# Reading the interface between a minibinder and a DUF4265 protein

The starting design is a 92-residue minibinder that lays its helix, a strand and neighbouring loops against a DUF4265 domain-containing protein from Cellulomonas.

Target sequence: MPALHAYFPTDPDRDQEWAFESVRSTLAGADVTFDTKVNPFTRQANLKVAVDREYGQFHLTVSFEQGTAVDADLRTIADGLGAGFSRIRVLYGPDPDDDHTDVVVEVMDLFESFGPVLVYGADAERVFVDTLS

Starting binder: NNYIEERTLTITVDGKQYKADAKLDLKTLDPDYEANVEPIGDHEISDSFAKALGKAAAAVYEEIASLTIRKGESKTYTLEHDGKTYEVTIKR

This is the structural model for those sequences.
């Protein structure tokens, strides 16, 4: 599943509202639509993003999580980090023709700006950025 | 073209197990709520309950699709919905 994860220390000012607004501000444009949906079974809020293109839409889904499940997932990726992490996930689906790399690069740049941060590619299964020193 | 990612989930509810094939549309990132559901074991399932389980499986898969699961490992998610407890297991 193509996705980027940003892991960073939990901060009460960096909550779900901050996460969704950060993505909105970064991706805002006349060709971009945002909608927040709540999953009725898990109760997780997701920010749904649609980027208009000549041939259709490119979709992203943004979620925010924190707590012990996030810490456990981070420990499978990186050693020695302890606990108290938040995670933003951006799912964007396959892009075999590389038509939307500009959108994915904007998300990557946003995540790098969070420092200290670990940015993980879920499909590549590798760390792209590690400033959690 | 519609790209569909499909994953088999095990659902436990009221001590009975079911197999659900959860689907995610990779273009829209929306789940397909028309999942196939079969009992695991000798018990029966009504059409209406199979549809409810399929929707639950699709909704859970939407939330976990990008999470890392190592080959041969599993993760179990517990949720409450309409007064029932569901345990949903995904295995890589």
């Amino acid at each position: 599943m193509p996705a980027l994860h940003a892991y960073f220390p939990t901060d009460p000012d960096r909550d779900q509202e901050w996460a969704f607004e950060s993505v909105r501000s970064t991706l805002a444009g006349a060709d971009v639509t945002f909608d927040t949906k709540v999953n009725p079974f898990t109760r997780q809020a997701n920010l749904k993003v649609a980027v208009d293109r000549e041939y259709g839409q490119f979709h992203l889904t943004v979620s925010f999580e924190q707590g012990t499940a996030v810490d456990a997932d981070l420990r499978t990726i990186a050693d020695g980090l302890g606990a108290g992490f938040s995670r933003i996930r951006v799912l964007y689906g396959p892009d075999p023709d590389d038509d939307h790399t500009d959108v994915v690069v904007e998300v990557m740049d946003l995540f790098e700006s969070f420092g200290p941060v670990l940015v993980y590619g879920a499909d590549a299964e590798r760390v792209f950025v590690d400033t959690l020193s | 073209n519609n790209y569909i990612e499909e994953r088999t989930l095990t659902i436990t509810v009221d001590g009975k197990q079911y197999k659900a094939d959860a689907k995610l549309d990779l273009k829209t990132l929306d789940p397909d709520y028309e999942a196939n559901v079969e009992p695991i074991g000798d018990h029966e399932i009504s059409d209406s309950f199979a549809k409810a389980l399929g929707k639950a499986a699709a909704a859970v898969y939407e939330e976990i699709a990008s999470l890392t699961i190592r080959k041969g490992e599993s993760k179990t998610y517990t949720l409450e919905h309409d007064g029932k407890t569901y345990e949903v297991t995904i295995k890589r």

The binder's helix meets the target loop around Phe41, while binder Leu29 rests on target His59, Leu60, Leu91 and Tyr92. Beyond the helix, a binder loop reaches target His5 and Arg89.

All structures and binding effects here are computed, not measured. Each design adds mutations to the template, the best binder so far.

## The third strand

What happens when binder Leu29, in the third strand, changes to Gln?

Result: Predicted affinity rises. Leucine offered packing and a backbone hydrogen bond to target Lys48. Glutamine still lies against target Leu60, Leu91 and Tyr92, but also hydrogen-bonds to target Thr61 and the backbone of His59 and Thr61. Its amide probably satisfies polar groups that leucine cannot. This design becomes the template.

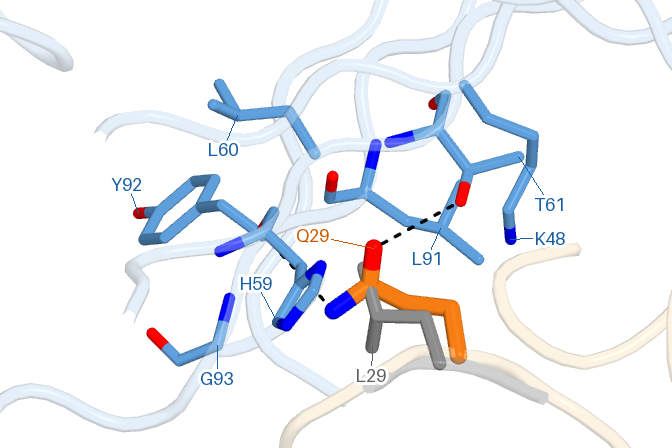
Binder Leu29 (gray) to Gln (orange), with target residues including His59, Thr61 and Leu91 in blue. Throughout, dashed lines are the polar contacts of just the one model drawn; a bond that most other predictions lack is treated as absent in the text.

How does the strand take Asp30 to Gln and Pro31 to Asn?

Result: The modelled interaction gets weaker. Asp30 formed salt bridges with target Lys37 and Lys48, and Pro31 grazed that Lys37; neither replacement holds a contact. The lost charge is a likely cause, though removing proline may also matter.

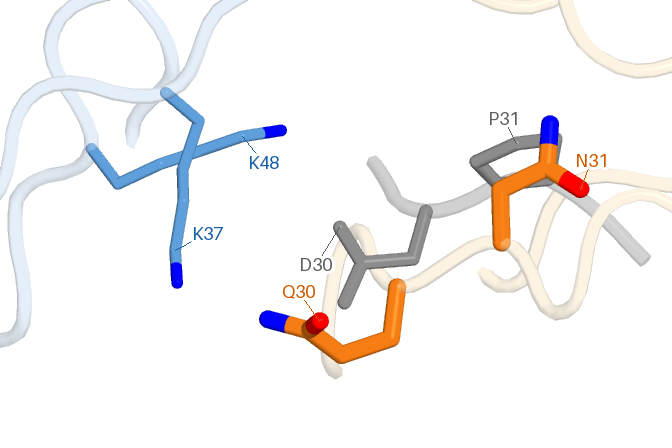
Asp30 to Gln and Pro31 to Asn, beside target Lys37 and Lys48.

What about Leu24 to Tyr, in the second strand, with Gln29 to Lys?

Result: Predicted affinity falls sharply. Leu24 touched target Met1, and Gln29 bonded around target Thr61, but the new binder cannot be placed reliably. A positive charge near target Lys48 could be unfavorable, as could tyrosine's bulk.

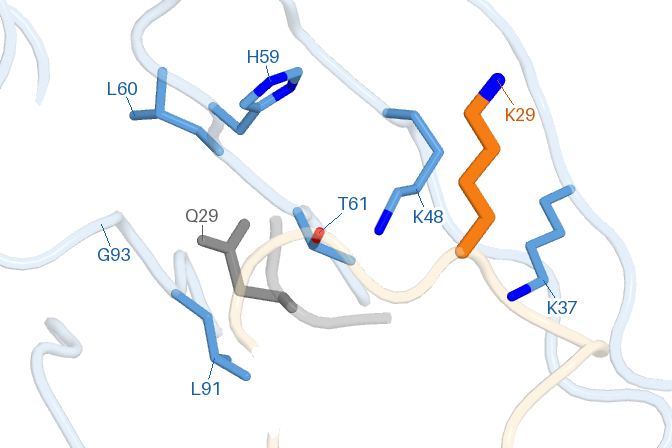
Gln29 to Lys, overlaid on the template's pose near target Lys48, His59 and Thr61.

## The chain ends, the helix and its flanks

Does Arg92 to Leu, at the binder's C-terminus, make a difference?

Result: Predicted affinity is about the same. Although Arg92 paired with target Glu125 in the starting design, it has no stable contact in this template, and leucine finds none either. Arg92 stays.

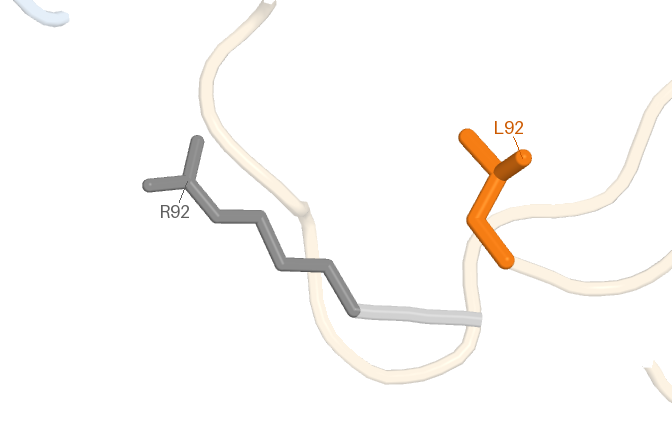
Arg92 to Leu, with the template overlaid on the new pose.

What follows from Glu5 to Arg, in the first strand, and Ala65 to Gln, just past the helix?

Result: The modelled interaction weakens. Position 5 only brushes target Met1 either way, and Gln65 adds a faint touch on target Leu91 to alanine's on Met1 and Arg89. Binder Asp30 loses its salt bridge to target Lys37, which cannot be assigned to either mutation.

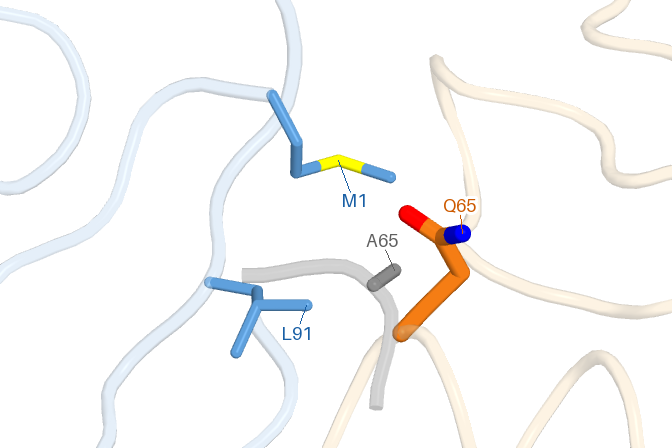
Ala65 to Gln, near target Met1 and Leu91.

And Ala65 to Trp on its own?

Result: There is a large fall in predicted affinity. Tryptophan makes fuller contact with target Met1, but binder Ser66 loses its hydrogen bond to target His5, and binder Glu63 leaves target Gln44. The big ring may displace its neighbours.

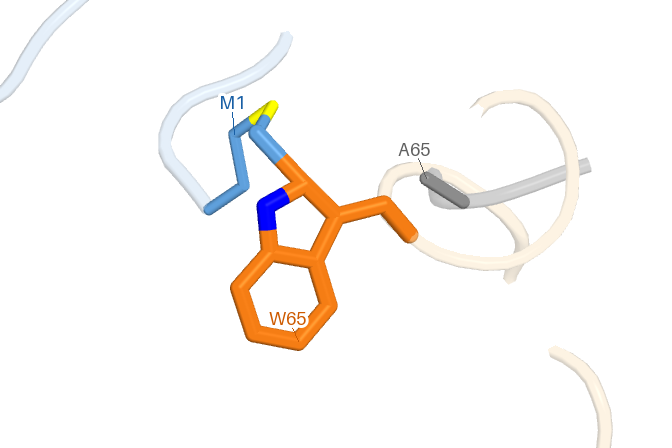
Ala65 to Trp, beside target Met1.

How do Glu62 to Tyr, in the helix, and Glu80 to Ser, in the fifth strand, fare?

Result: Predicted affinity falls. Tyrosine settles against target Asn46 and Thr61, but target Lys37 loses its salt bridges with binder Glu62 and Asp30. Position 80 has no lasting contact either way, so packing seems a poor trade for charge here.

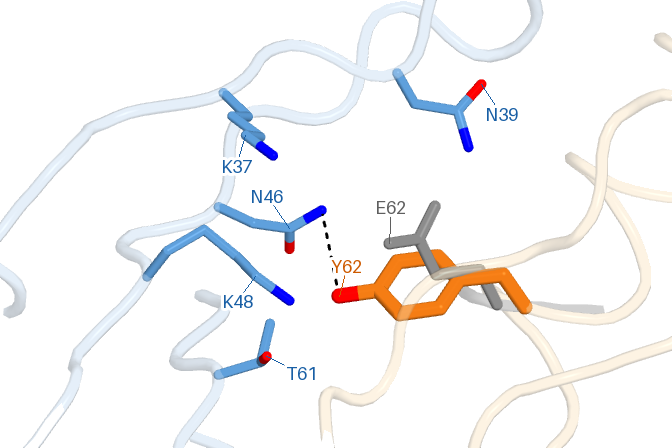
Glu62 to Tyr, among target Lys37, Asn46 and Thr61.

What do Tyr3 to Val, near the N-terminus, and Ala56 to Ile, in the helix, do?

Result: The modelled interaction is essentially unchanged. Valine keeps little of tyrosine's contact with target Pro94, while isoleucine, like alanine, meets target Phe41. The pose shifts: binder Asn2 gains hydrogen bonds to the target backbone as binder Leu24 and Leu26 leave target Met1. Gains and losses may cancel, and neither mutation is kept.

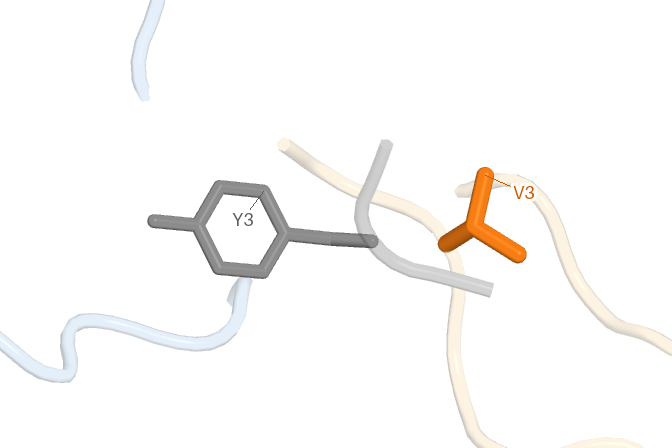
Tyr3 to Val, with the template superimposed on the new pose.

What if Gln29 to Leu is paired with Glu62 to Ser?

Result: The modelled interaction gets weaker. Leucine gives up the hydrogen bonds to target His59 and Thr61, and serine cannot replace the salt bridge to target Lys37. Both losses plausibly contribute.

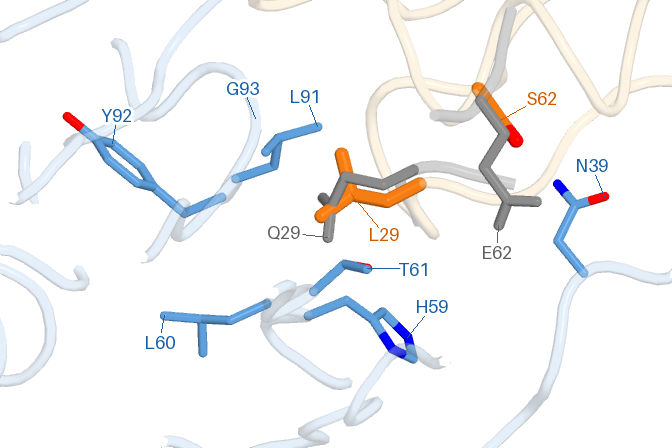
Gln29 to Leu and Glu62 to Ser, with target Asn39, Thr61 and Leu91.

Where does Ala59 to Leu, in the helix, lead alongside His81 to Ile, in the fifth strand?

Result: Predicted affinity falls steeply. Ala59 sat against target Phe41 and made a backbone hydrogen bond to target Asn39; leucine merely skims that asparagine. Neither residue at 81 makes a firm contact here. A longer side chain at 59 may prevent the helix from seating closely.

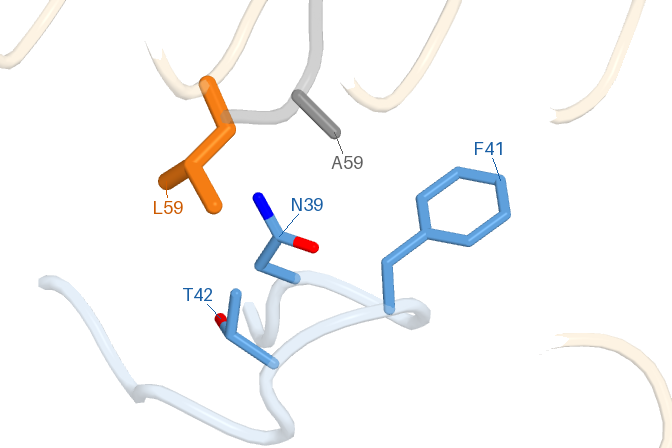
Ala59 to Leu, facing target Asn39, Phe41 and Thr42.

How about Gln29 to Leu with Ala56 to Val?

Result: Predicted affinity drops. Valine keeps alanine's contact with target Phe41, while leucine again forfeits glutamine's hydrogen bonds. Since glutamine beat leucine when tested alone, that reversal is the likelier cause.

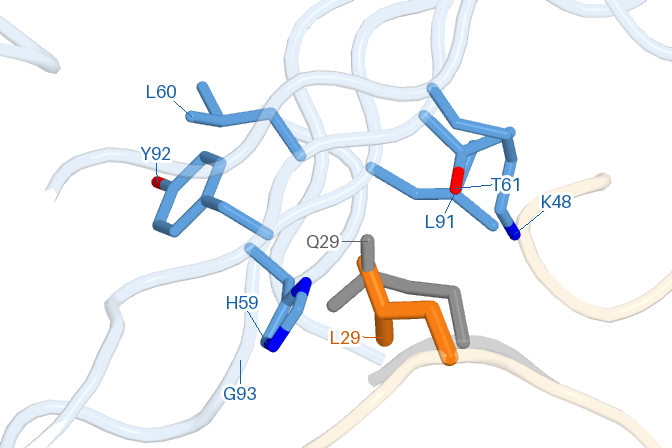
Gln29 to Leu, beside target His59, Thr61 and Tyr92.

What does Ala65 to Gly do by itself?

Result: The modelled interaction weakens. Only a light touch on target Arg89 disappears, and binder Thr68 even gains packing, so contacts explain little. Glycine may make the loop too flexible.

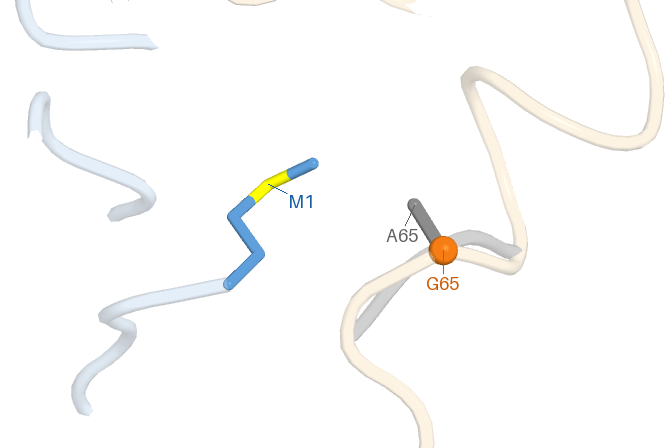
Ala65 to Gly, near target Met1.

What comes of Glu5 to Pro with Glu62 to Gly?

Result: Predicted affinity falls. Position 5 slips away from target Met1, and target Lys37 again loses binder Glu62 and Asp30 as partners. Proline in a strand and glycine in a helix could also unsettle the fold.

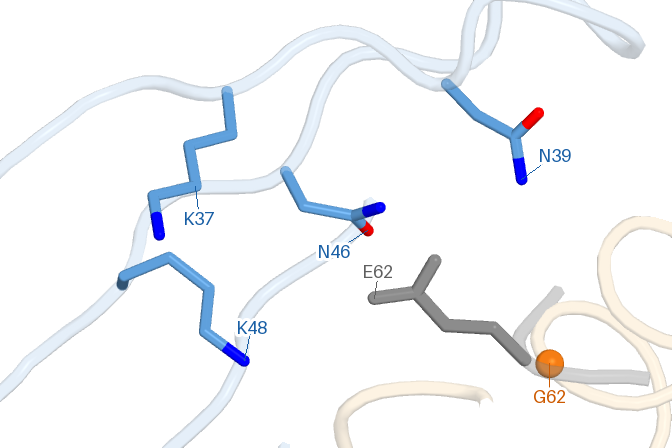
Glu62 to Gly, with target Lys37, Asn39 and Lys48.

How does the binder respond to Lys27 to Glu, in a loop, and Ala56 to Leu?

Result: The modelled interaction gets stronger. Position 27 still only grazes target His59, Gly93 and Pro94, and position 56 still meets target Phe41. Binder Lys55 now joins it on that ring, and binder Glu63 hydrogen-bonds to target Asn39. Leucine may cover the ring better, or the charge reversal may help; the two are not separated. Both enter the template.

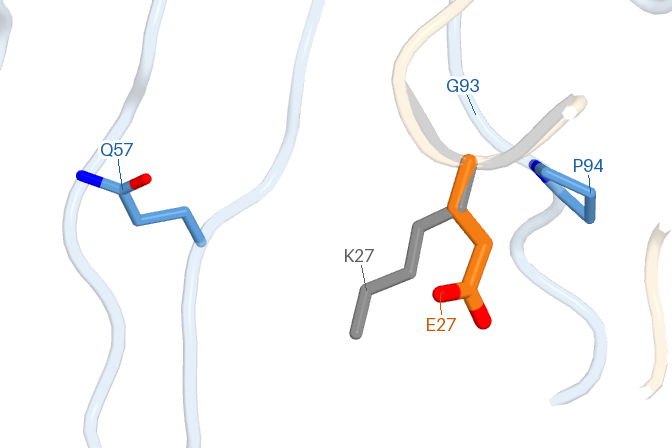
Lys27 to Glu, near target Gln57, Gly93 and Pro94.

What is the effect of Gln29 to Gly with Lys55 to Glu, in the helix?

Result: Predicted affinity goes down. Glycine makes only a backbone hydrogen bond to target Lys48, without glutamine's packing or polar network. Position 55 stays on target Phe41, which points to the missing side chain at 29 as the probable cost.

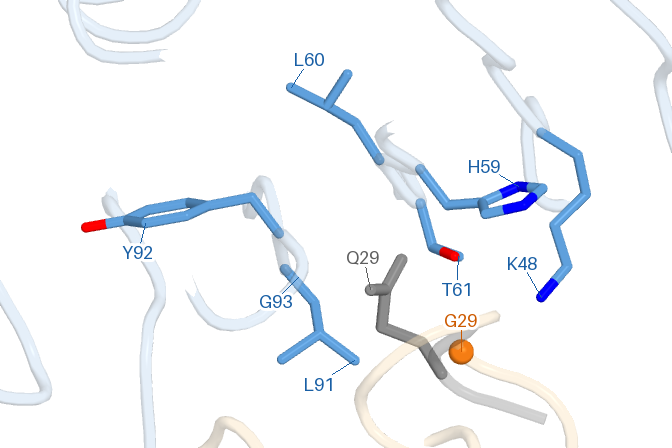
Gln29 to Gly, among target Lys48, Thr61 and Leu91.

And Leu24 to Val together with Ala59 to Met?

Result: The modelled interaction gets much weaker. Valine still touches target Met1, and methionine keeps alanine's contacts while adding packing against target Asn39 and Pro40. Elsewhere, binder Tyr77 leaves target Thr42. The contacts hardly explain so large a fall, though crowding at 59 would fit the leucine result too.

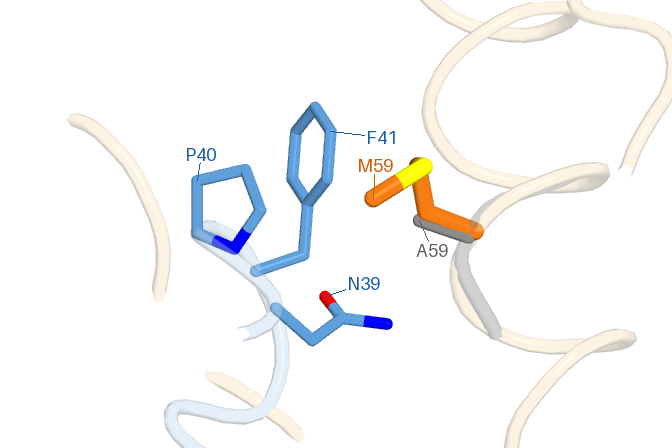
Ala59 to Met, against target Asn39, Pro40 and Phe41.

## The end of the helix and the following loop

What happens with Ser66 to Asp and Thr68 to His, both in this loop?

Result: Predicted affinity rises. Aspartate keeps serine's hydrogen bond to target His5 and turns the one to target Arg89 into a salt bridge. Histidine retains threonine's bond to target Tyr120, adds one to the backbone of target Thr76, and nestles against both residues and target Ile77. Charge pairing and a broader ring could each help, and both mutations are carried forward.

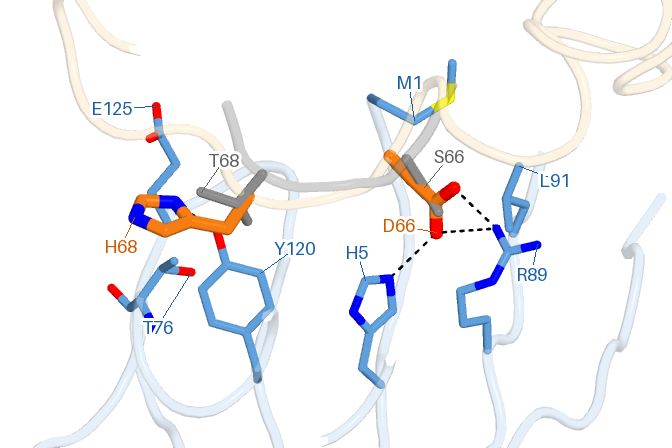
Ser66 to Asp and Thr68 to His, with target His5, Thr76, Arg89 and Tyr120.

How do His68 to Asp and His81 to Phe compare?

Result: The modelled interaction weakens. Aspartate still bonds to target Tyr120, but loses histidine's packing and sits near target Glu125, which probably repels it. Either ring at 81 contacts target Phe41.

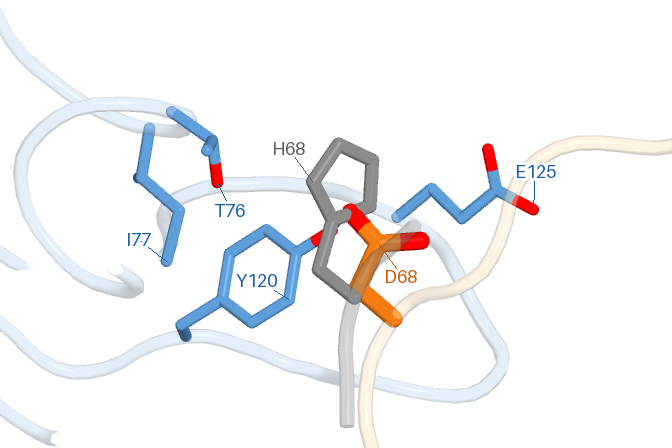
His68 to Asp, near target Thr76, Ile77, Tyr120 and Glu125.

What about Glu63 to Met, in the helix, with Lys75 to Ala, in the fifth strand?

Result: Predicted affinity falls. Methionine stays against target Thr42 but lacks glutamate's hydrogen bonds to target Asn39 and Asn46 and its salt bridge with target Arg89. Alanine drops the salt bridge to target Asp73. Either loss could be responsible.

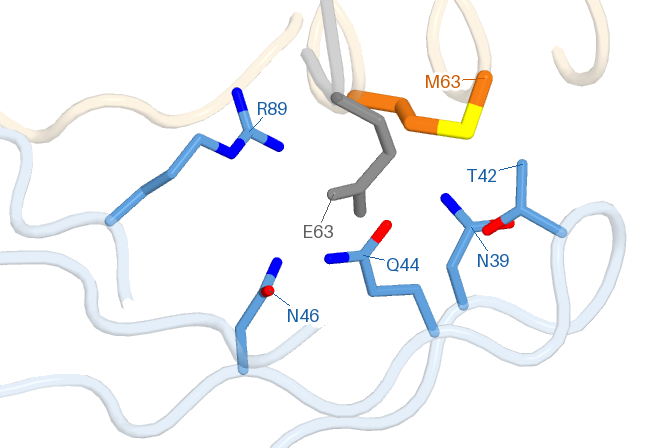
Glu63 to Met, among target Asn39, Thr42, Asn46 and Arg89.

## The whole interface

The best design carries Lys27 to Glu, Leu29 to Gln, Ala56 to Leu, Ser66 to Asp and Thr68 to His. Its predicted affinity is far above the starting design's, and its interface is modelled with confidence.

Final binder: NNYIEERTLTITVDGKQYKADAKLDLETQDPDYEANVEPIGDHEISDSFAKALGKLAAAVYEEIADLHIRKGESKTYTLEHDGKTYEVTIKR

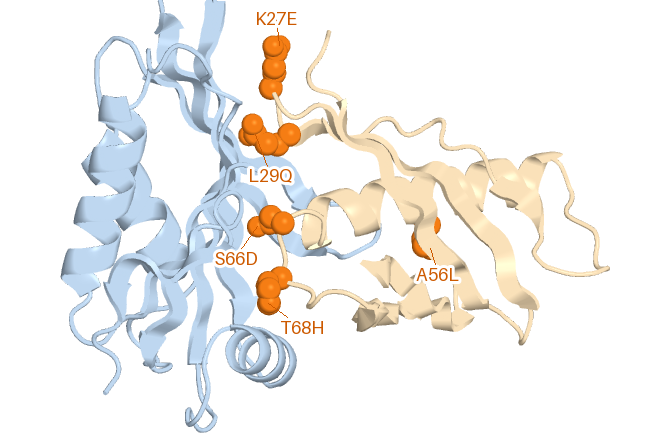
The final complex, with the target pale blue, the binder pale orange and the mutated side chains as orange spheres.

The predictions favor binder side chains that combine packing with polar bonds. Glutamine at 29, facing target His59 and Thr61, has the clearest support. Acidic residues suit positions 30 and 62, near target Lys37 and Lys48, and positions 63 and 66, near target Arg89. Histidine at 68 fits against target Thr76 and Tyr120, and leucine at 56 against target Phe41. Apart from position 29, these preferences rest on paired mutations.

The predictions also favor keeping alanine at binder positions 59 and 65. They argue against bulk at either, glycine at 65, an acid at 68, and trading the polar side chains at 29, 62 or 63 for mainly hydrophobic contact.